# Fitting a helical minibinder to a response regulator

The target is a response regulator transcription factor from Methylophilaceae, or possibly a single domain of it. The binder is a 64-residue miniprotein. Every structure and binding change described here is a computational prediction, with no measurement behind it.

Target sequence: MNVLLIEDSALIRNVINESLEECTDISISTYAETQHHAIELLKLEQFDMLLVDIELSQGNGFEVIKFAQSAEYLFSPPVIIILTNNASSYYRLMAKQLGVNFFFDKSMDFDLAIETITNVAFKFTHPH

Starting design: MSELEKKKAEREEFIKAVEDKLKSKDYNSKEAERQLEKQLIGGLRHLKMLTVLVKKERARRAKQ

A model of the two together, with the target as the first chain:
């Protein structure tokens, strides 16, 4: 499973990578720090999963998700997992309206988020 | 103490309790031991993320 990690903090990216290090069903080969870069990558290659932080150094993660769900996106739709800081009821409502598969708070839900990512990757690799 | 710092401290307490149970063999089956080991791994993972989030929040406040 090929994953695009959309997260502007190198420290946070390192924790995520380390937390998934033992999962052989996942490859986080590519990351983006900004909305613009994430959308450029989505135009160039297919990803099986997006790990999306809503608050980015430029733009926001919801605009990346909207692009991946738009007619301009030409690849198979990825599984979308939001992993964001200090999730508000407003962000949760917006995610629900976009039909996002999973929404996690880094401070409250991180272990559950890693477990979910791992389970999704296992199902992707072992569909039968 | 910030909300993040409180959550980090709570996670540290949880990890210590799980470690104490494993060290003292305070469990009555292999399944119970396995469950404590899973809780420890997940707790340590969560603590690493909280540590980074606290560090980032402190840096943000120092700029204000």
């Amino acid at each position: 499973m090929n994953v695009l990690l959309i997260e502007d903090s190198a420290l946070i990216r390192n924790v995520i990578n380390e937390s998934l290090e033992e999962c052989t069903d996942i490859s986080i080969s590519t990351y983006a720090e900004t909305q613009h870069h994430a959308i450029e990558l989505l135009k160039l290659e297919q990803f099986d999963m997006l790990l999306v932080d809503i608050e980015l150094s430029q733009g926001n993660g919801f605009e990346v998700i909207k692009f991946a769900q738009s007619a301009e996106y030409l690849f198979s739709p990825p599984v979308i997992i939001i992993l964001t800081n200090n999730a508000s009821s407003y962000y949760r409502l917006m995610a629900k309206q976009l039909g996002v598969n999973f929404f996690f708070d880094k401070s409250m839900d991180f272990d559950l988020a890693i477990e979910t990512i791992t389970n999704v990757a296992f199902k992707f690799t072992h569909p039968h | 103490m910030s909300e993040l710092e409180k959550k980090k401290a709570e996670r540290e307490e949880f990890i210590k309790a799980v470690e104490d149970k494993l060290k003292s063999k305070d469990y009555n089956s292999k399944e119970a031991e396995r469950q404590l080991e899973k809780q420890l791994i997940g707790g340590l993972r969560h603590l690493k993320m909280l540590t980074v989030l606290v560090k980032k929040e402190r840096a943000r406040r120092a700029k204000q």

The binder lies against the target mainly through its second helix. Binder M49 and V52 meet a hydrophobic patch formed by target L11, I12, V15 and F110, with K55 and K56 at its edge. Binder H46, L50 and L53, joined by K7 from the first helix, line the target's K106–M108 loop. Binder R45 rests on target S19, F110 and I114 and forms a salt bridge with D111, while binder K48 pairs with target E18.

Each round makes one or two swaps in the running best, which is initially this design.

## Round 1: K55→I

Binder K55, on the second helix, leans against target L11. K55→I versus the running best, in predicted binding: a tie.

The isoleucine makes no lasting contact with the target. Giving up L11 has no clear cost, which suggests that this peripheral contact contributes little. The lysine stays.

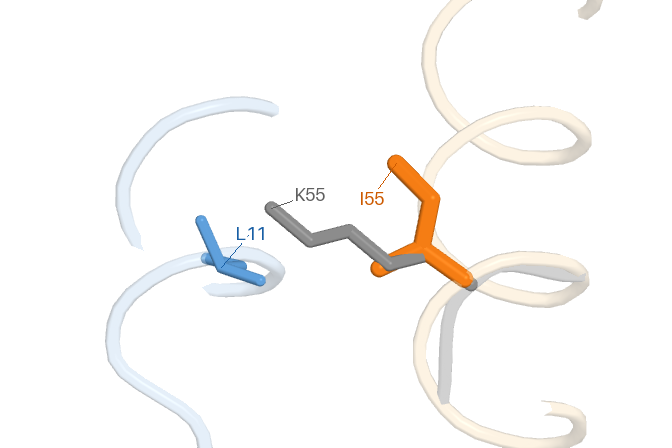
K55→I beside target L11, with the old side chain in gray, the new one in orange and target residues in blue. Here and below, any dashes link polar atoms that lie close in one sampled model; the text goes by what most predictions agree on, which may be fewer bonds.

## Round 2: V52→S

Binder V52 nestles among target L11, I12 and V15. V52→S is a large predicted loss for binding.

The variant cannot be placed reliably on the target. Serine is smaller and polar, so it probably leaves the hydrophobic patch poorly covered and offers a hydroxyl to side chains that cannot hydrogen-bond with it. Valine is retained.

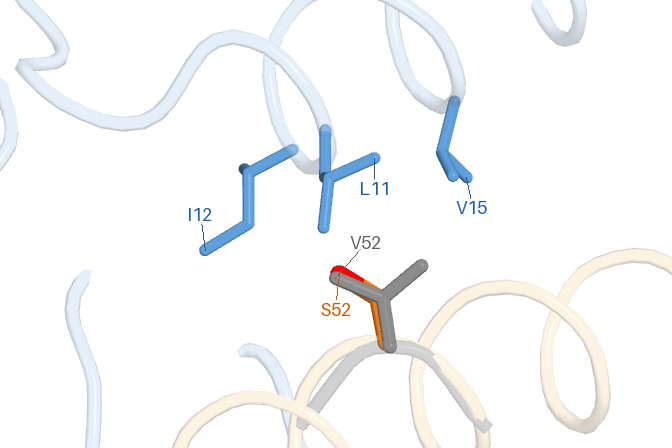
V52→S with target L11, I12 and V15, the variant overlaid on the earlier design's pose.

## Round 3: G42→R and M49→L

Binder G42 only grazes target D111, whereas M49 reaches in among target I12, V15, K106 and F110. Our model estimates that the pair sharply diminishes binding.

No trustworthy complex emerges. Leucine is hydrophobic like methionine but shorter and branched, and it may fit this pocket badly. Arginine also adds considerable bulk at 42, so this round alone cannot assign the blame. Both swaps are dropped.

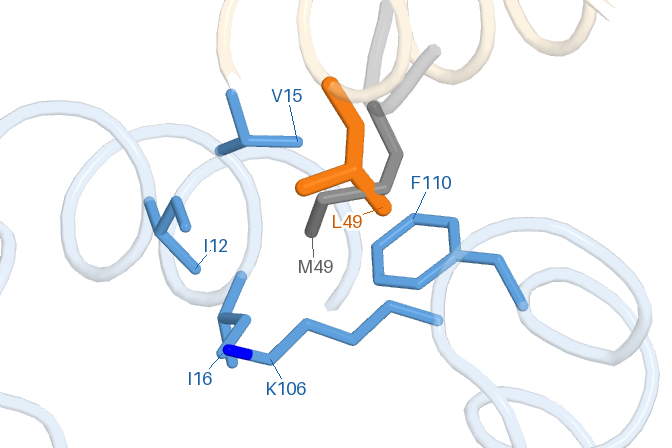
M49→L among target I12, V15, I16, K106 and F110.

## Round 4: L4→Q and K56→I

Binder L4, on the first helix, brushes target S107, and K56 lies against target S9 and I12. With L4→Q and K56→I, the binder is predicted to hold the target far less tightly.

Its position on the target becomes uncertain. Isoleucine has no polar group to offer S9, and glutamine might disturb how the first helix sits, but the effects cannot be separated. The running best stands.

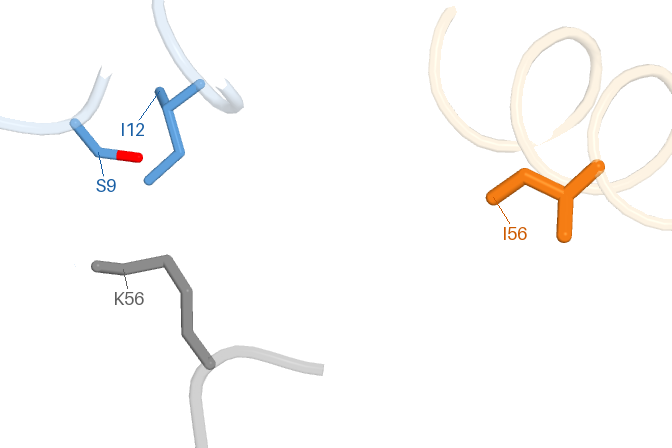
K56→I near target S9 and I12, superimposed on the earlier design's pose.

## Round 5: K7→Q

Binder K7 extends from the first helix to target M108. K7→Q versus the running best, in predicted binding: a large advantage to the running best.

This swap alone leaves the model without a dependable arrangement. The modest contact with M108 hardly explains so large an effect. Lysine's positive charge may matter beside a stretch of target that includes D105, D109 and D111. K7 stays.

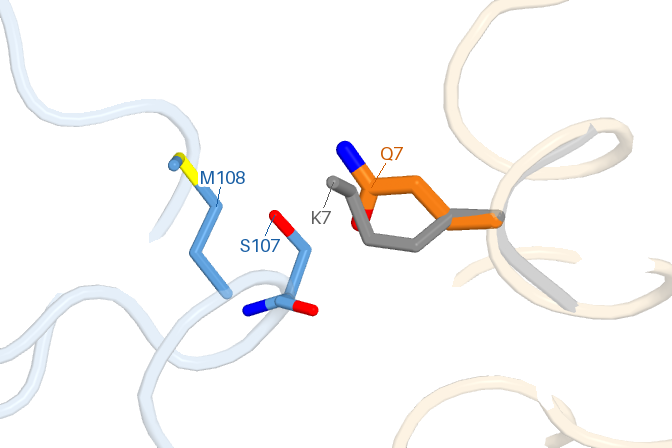
K7→Q near target S107 and M108, laid onto the earlier design's pose.

## Round 6: K7→H and M49→N

Binder K7 touches target M108, and M49 occupies the pocket lined by target I12, V15, K106 and F110. The combination is a large loss for computed binding.

Again there is no reliable pose. Histidine is mostly uncharged at neutral pH, and asparagine brings a short polar amide to a largely nonpolar site. Either could be responsible, and neither is kept.

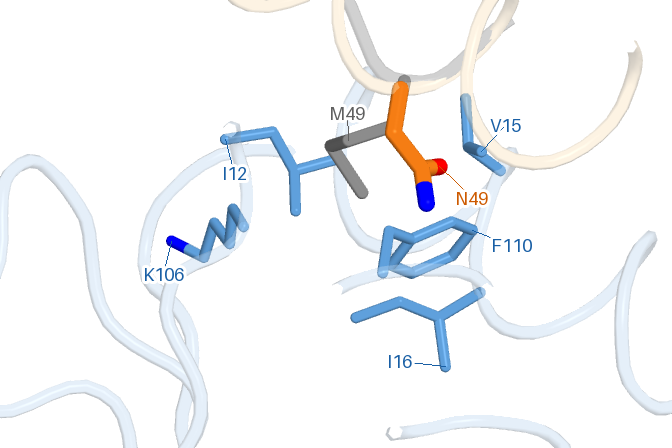
M49→N with target I12, V15, I16, K106 and F110, overlaid on the earlier design's pose.

## Round 7: K7→A and L53→F

Binder L53 rests on target K106 and S107, just along the loop from K7's contact with M108. Our model estimates that these swaps greatly weaken binding.

The docking is too uncertain to read contacts from. Phenylalanine may crowd the loop, but round 5 shows that replacing K7 can be enough to cause such a drop. Both swaps are discarded.

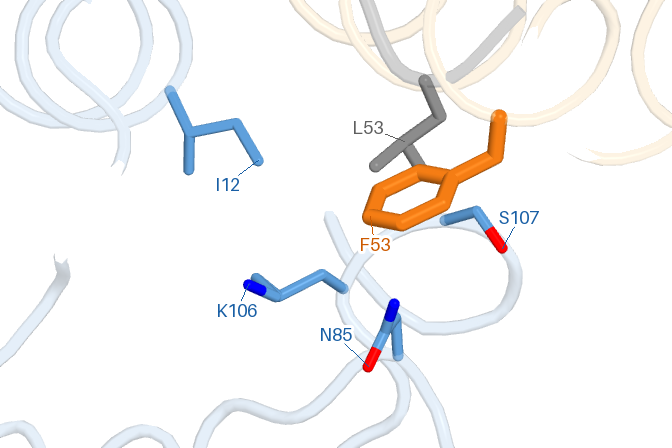
L53→F beside target I12, N85, K106 and S107.

## Round 8: K7→R and M49→L

Binder K7 meets target M108, and M49 sits between the target's I12/V15 helix and its K106 and F110. With K7→R and M49→L, the modelled binder appears to bind much less tightly.

No convincing placement is found, even though arginine preserves the charge at 7. M49→L is shared with round 3, which makes it the likelier cause, though it has not been tried alone. The starting design remains the running best.

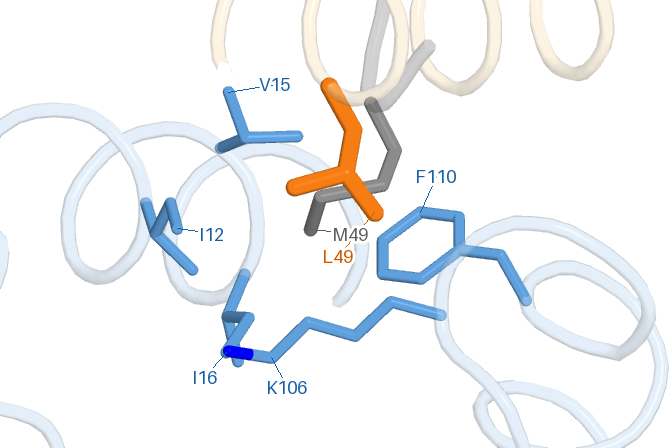
M49→L surrounded by target I12, V15, I16, K106 and F110.

## Round 9: K56→E

Binder K56 lies alongside target S9 and I12. K56→E versus the running best, in predicted binding: advantage to the variant.

The glutamate keeps the I12 contact and adds a hydrogen bond to S9. That bond is a plausible source of the gain, since a carboxylate is a good acceptor for a serine hydroxyl. S9 also lies just ahead of a target helix, whose N-terminal end tends to welcome negative charge.

K56→E is carried forward. In this new running best, binder K7 hydrogen-bonds to target S107, and binder K48 only skims target V15 and E18.

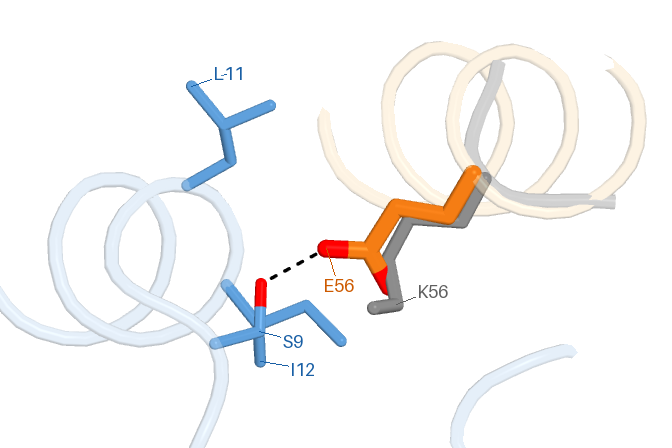
K56→E next to target S9, L11 and I12.

## Round 10: K48→R and M49→I

Binder K48 makes glancing contact with target V15 and E18, while M49 touches target I12, V15, K106 and F110. Together the swaps are a large predicted loss for binding.

R48 settles against V15 and forms a salt bridge with E18. I49 keeps I12, V15 and F110 but no longer reaches K106, and binder H46 loses target M108. The shorter, β-branched isoleucine may loosen the hold on the loop, although the arginine could share the blame. Neither is adopted.

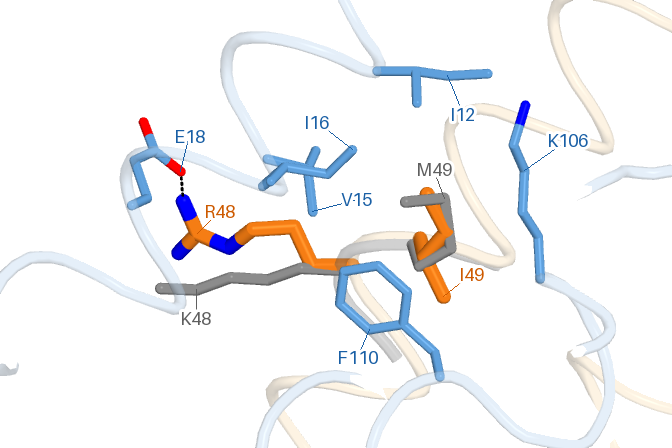
M49→I and K48→R with target I12, V15, I16, E18, K106 and F110.

## Round 11: H46→Q and L53→Q

Binder H46 hydrogen-bonds to the backbone of target S107 and touches M108. Binder L53 covers target K106 and S107. Our model estimates that the two glutamines severely diminish binding.

The model cannot settle on a complex. Both swaps alter contacts with the same loop, one removing a ring and the other a nonpolar surface, and this round cannot tell them apart. The running best is unchanged.

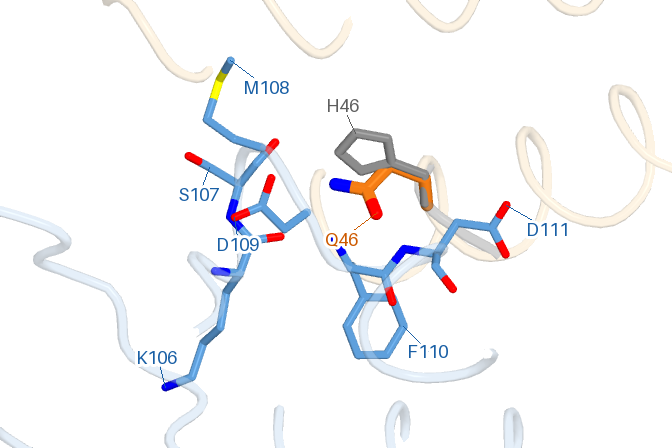
H46→Q along target K106, S107, M108, D109, F110 and D111, placed on the earlier design's pose.

## Round 12: K7→R and G42→R

Binder K7 donates a hydrogen bond to target S107, and G42 lies at the fringe of target D111. With both arginines, the binder is predicted to bind about as tightly as before.

R7 keeps the S107 bond and touches M108, while R42 forms a salt bridge with target E115. Binder K48 regains its bridge to E18, but binder R45 loses its bridge to D111, so the changes may cancel out. Tolerance of these arginines points further toward M49→L in rounds 3 and 8, although those variants lacked E56. The pair is not carried forward.

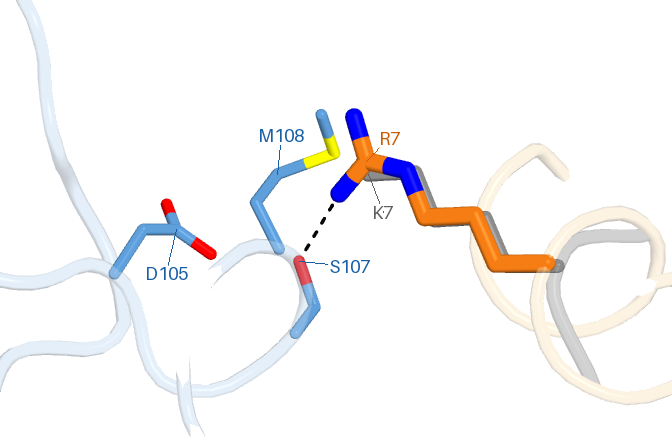
K7→R near target D105, S107 and M108.

## Round 13: K38→H and E56→W

Binder K38, on the second helix, has no persistent partner on the target. E56 hydrogen-bonds to target S9 and touches I12. This pair versus the running best, in predicted binding: a large advantage to the running best.

H38 just reaches target E115. W56 gives up S9 and I12 and merely brushes N85, while binder K55 loses L11. New contacts from binder H46 to F110 and K48 to E18 do not compensate. Losing the glutamate's fit is the likelier explanation, though it is not isolated. K38 and E56 stay.

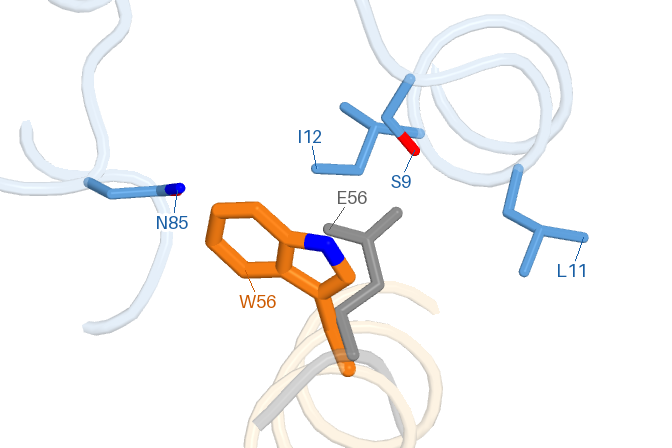
E56→W with target S9, L11, I12 and N85.

## Round 14: M49→A

Binder M49 spans target I12, V15, K106 and F110. M49→A is a large loss for modelled binding.

Alanine retains only F110, and the surrounding interface shifts. Binder K7 loses its bond to S107, V52 loses V15 and E56 loses I12. Binder H46, K48 and L53 pick up F110, E18 and I12 respectively, without rescuing the design. This single swap suggests that methionine both fills the pocket and holds its neighbors in register. M49 is kept.

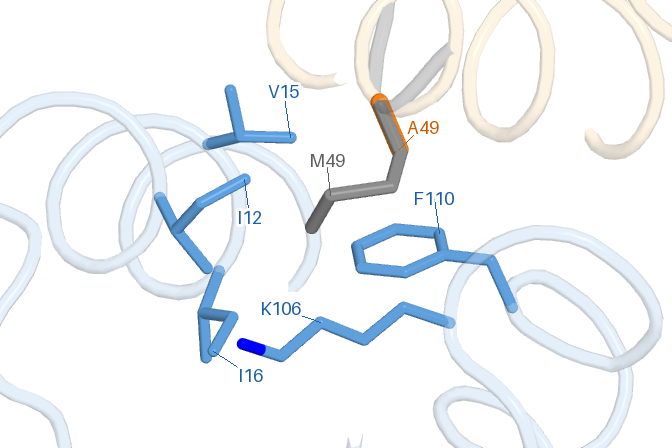
M49→A amid target I12, V15, I16, K106 and F110.

## Round 15: K48→Y and L50→F

Binder K48 lightly touches target V15 and E18, and L50 sits against target S107. Our model estimates that the two aromatic swaps strongly reduce binding.

The variant has no well-defined position on the target. The rings may be too bulky for these flanking sites, and tyrosine cannot form a salt bridge with E18, but the cause is unresolved. Both are set aside.

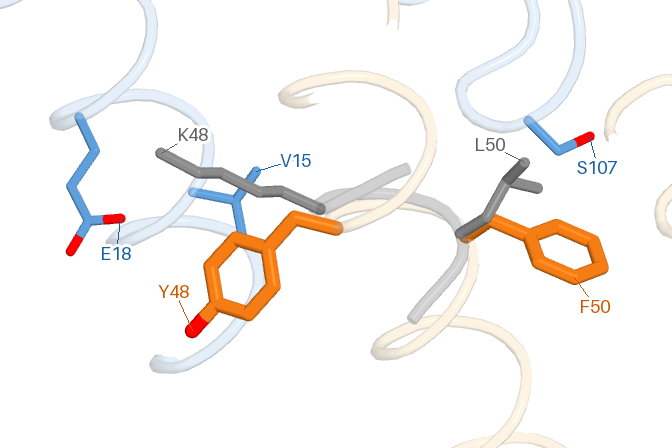
K48→Y and L50→F beside target V15, E18 and S107.

## Round 16: K7→Y and L53→M

Binder K7 hydrogen-bonds to target S107, and L53 lies over target K106 and S107. With K7→Y and L53→M, the binder appears in the model to bind less tightly.

Y7 touches M108 but lacks the S107 bond, and binder H46 loses M108. M53 preserves leucine's contacts and adds target N85. This pattern hints at position 7, where the charge is also gone, without clearing the methionine. Neither swap is retained.

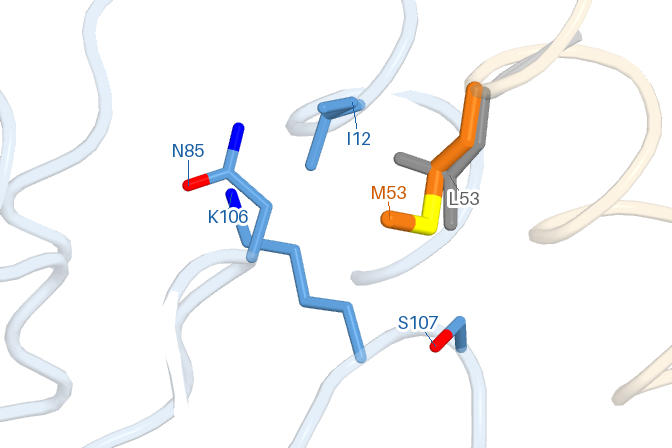
L53→M near target I12, N85, K106 and S107.

## Round 17: G42→K

Binder G42 has only marginal contact with target D111. G42→K versus the running best, in predicted binding: a tie.

The lysine forms a salt bridge with target E115, as arginine does in round 12. An exposed ion pair often yields little, perhaps here because water already solvates both charges well. Glycine remains.

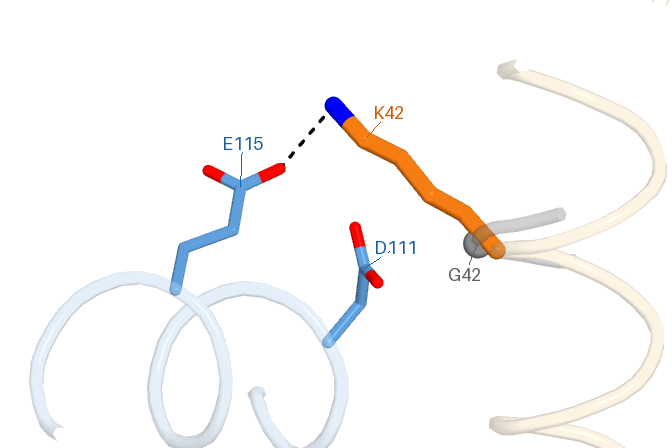
G42→K with target D111 and E115.

## Round 18: E3→I and H46→Q

Binder E3, on the first helix, makes no sustained target contact. H46 bonds to the backbone of target S107 and leans on M108. E3→I with H46→Q is a predicted gain for binding.

I3 likewise stays clear of the target. Q46 hydrogen-bonds to the backbone of target K106, S107 and F110 and rests against M108 and F110. Its flexible amide can donate and accept hydrogen bonds, which plausibly suits this loop better than a rigid ring. An indirect contribution from I3 cannot be excluded. The result also makes L53→Q the main suspect in round 11. Both swaps are carried forward.

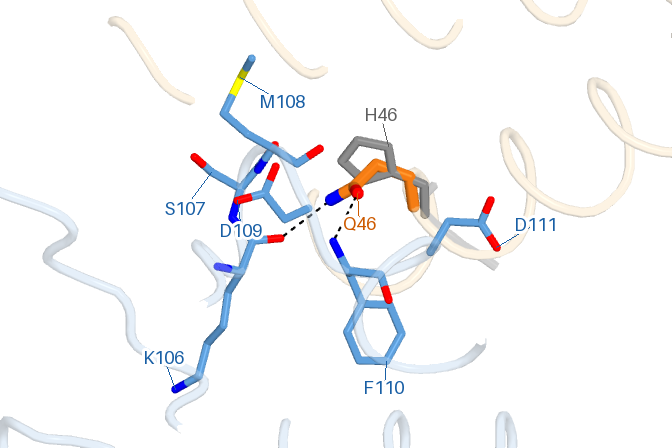
H46→Q against target K106, S107, M108, D109, F110 and D111.

## The resulting design

The overall best carries E3→I, H46→Q and K56→E. It is predicted to bind far better than the starting design, with a confidently modelled interface.

Final design: MSILEKKKAEREEFIKAVEDKLKSKDYNSKEAERQLEKQLIGGLRQLKMLTVLVKEERARRAKQ

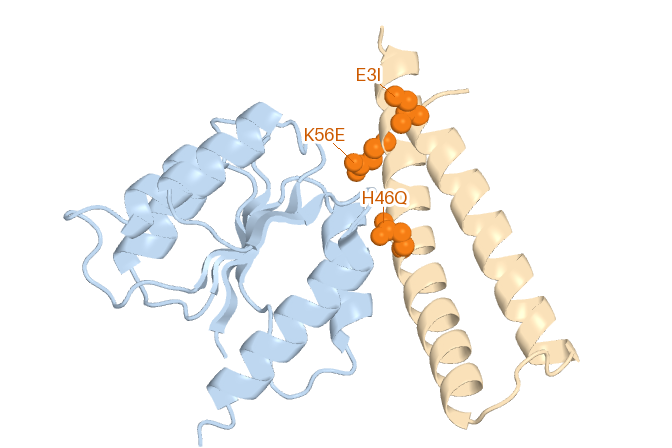
The final complex, with the target in pale blue, the binder in pale orange and side chains that differ from the start as orange spheres.

## What this target wants

The predictions favor a hydrophobic center over target L11, I12, V15 and F110, with binder M49 supplying a long, unbranched side chain and V52 a compact nonpolar one. Alanine at 49 and serine at 52 each carry a heavy predicted cost. Every paired variant that replaces M49 also fares badly, even with leucine or isoleucine.

Around that center, the predictions favor well-placed polar groups. These are a carboxylate at binder 56 for target S9, a long positive side chain at 7 for S107 and, probably, glutamine at 46 for the backbone of the K106–F110 stretch. Leucines at 50 and 53 remain the best-supported choices against the loop, although their replacements appear only in pairs. Binder R45 bridges to target D111 in the final design, but its importance is untested.

The modelled results argue against shrinking the center or removing the charge at 7, and, less certainly, against aromatic rings at 48, 50, 53 or 56. An extra salt bridge from binder 42 to target E115 brings no predicted benefit, and position 55 tolerates losing its contact with L11.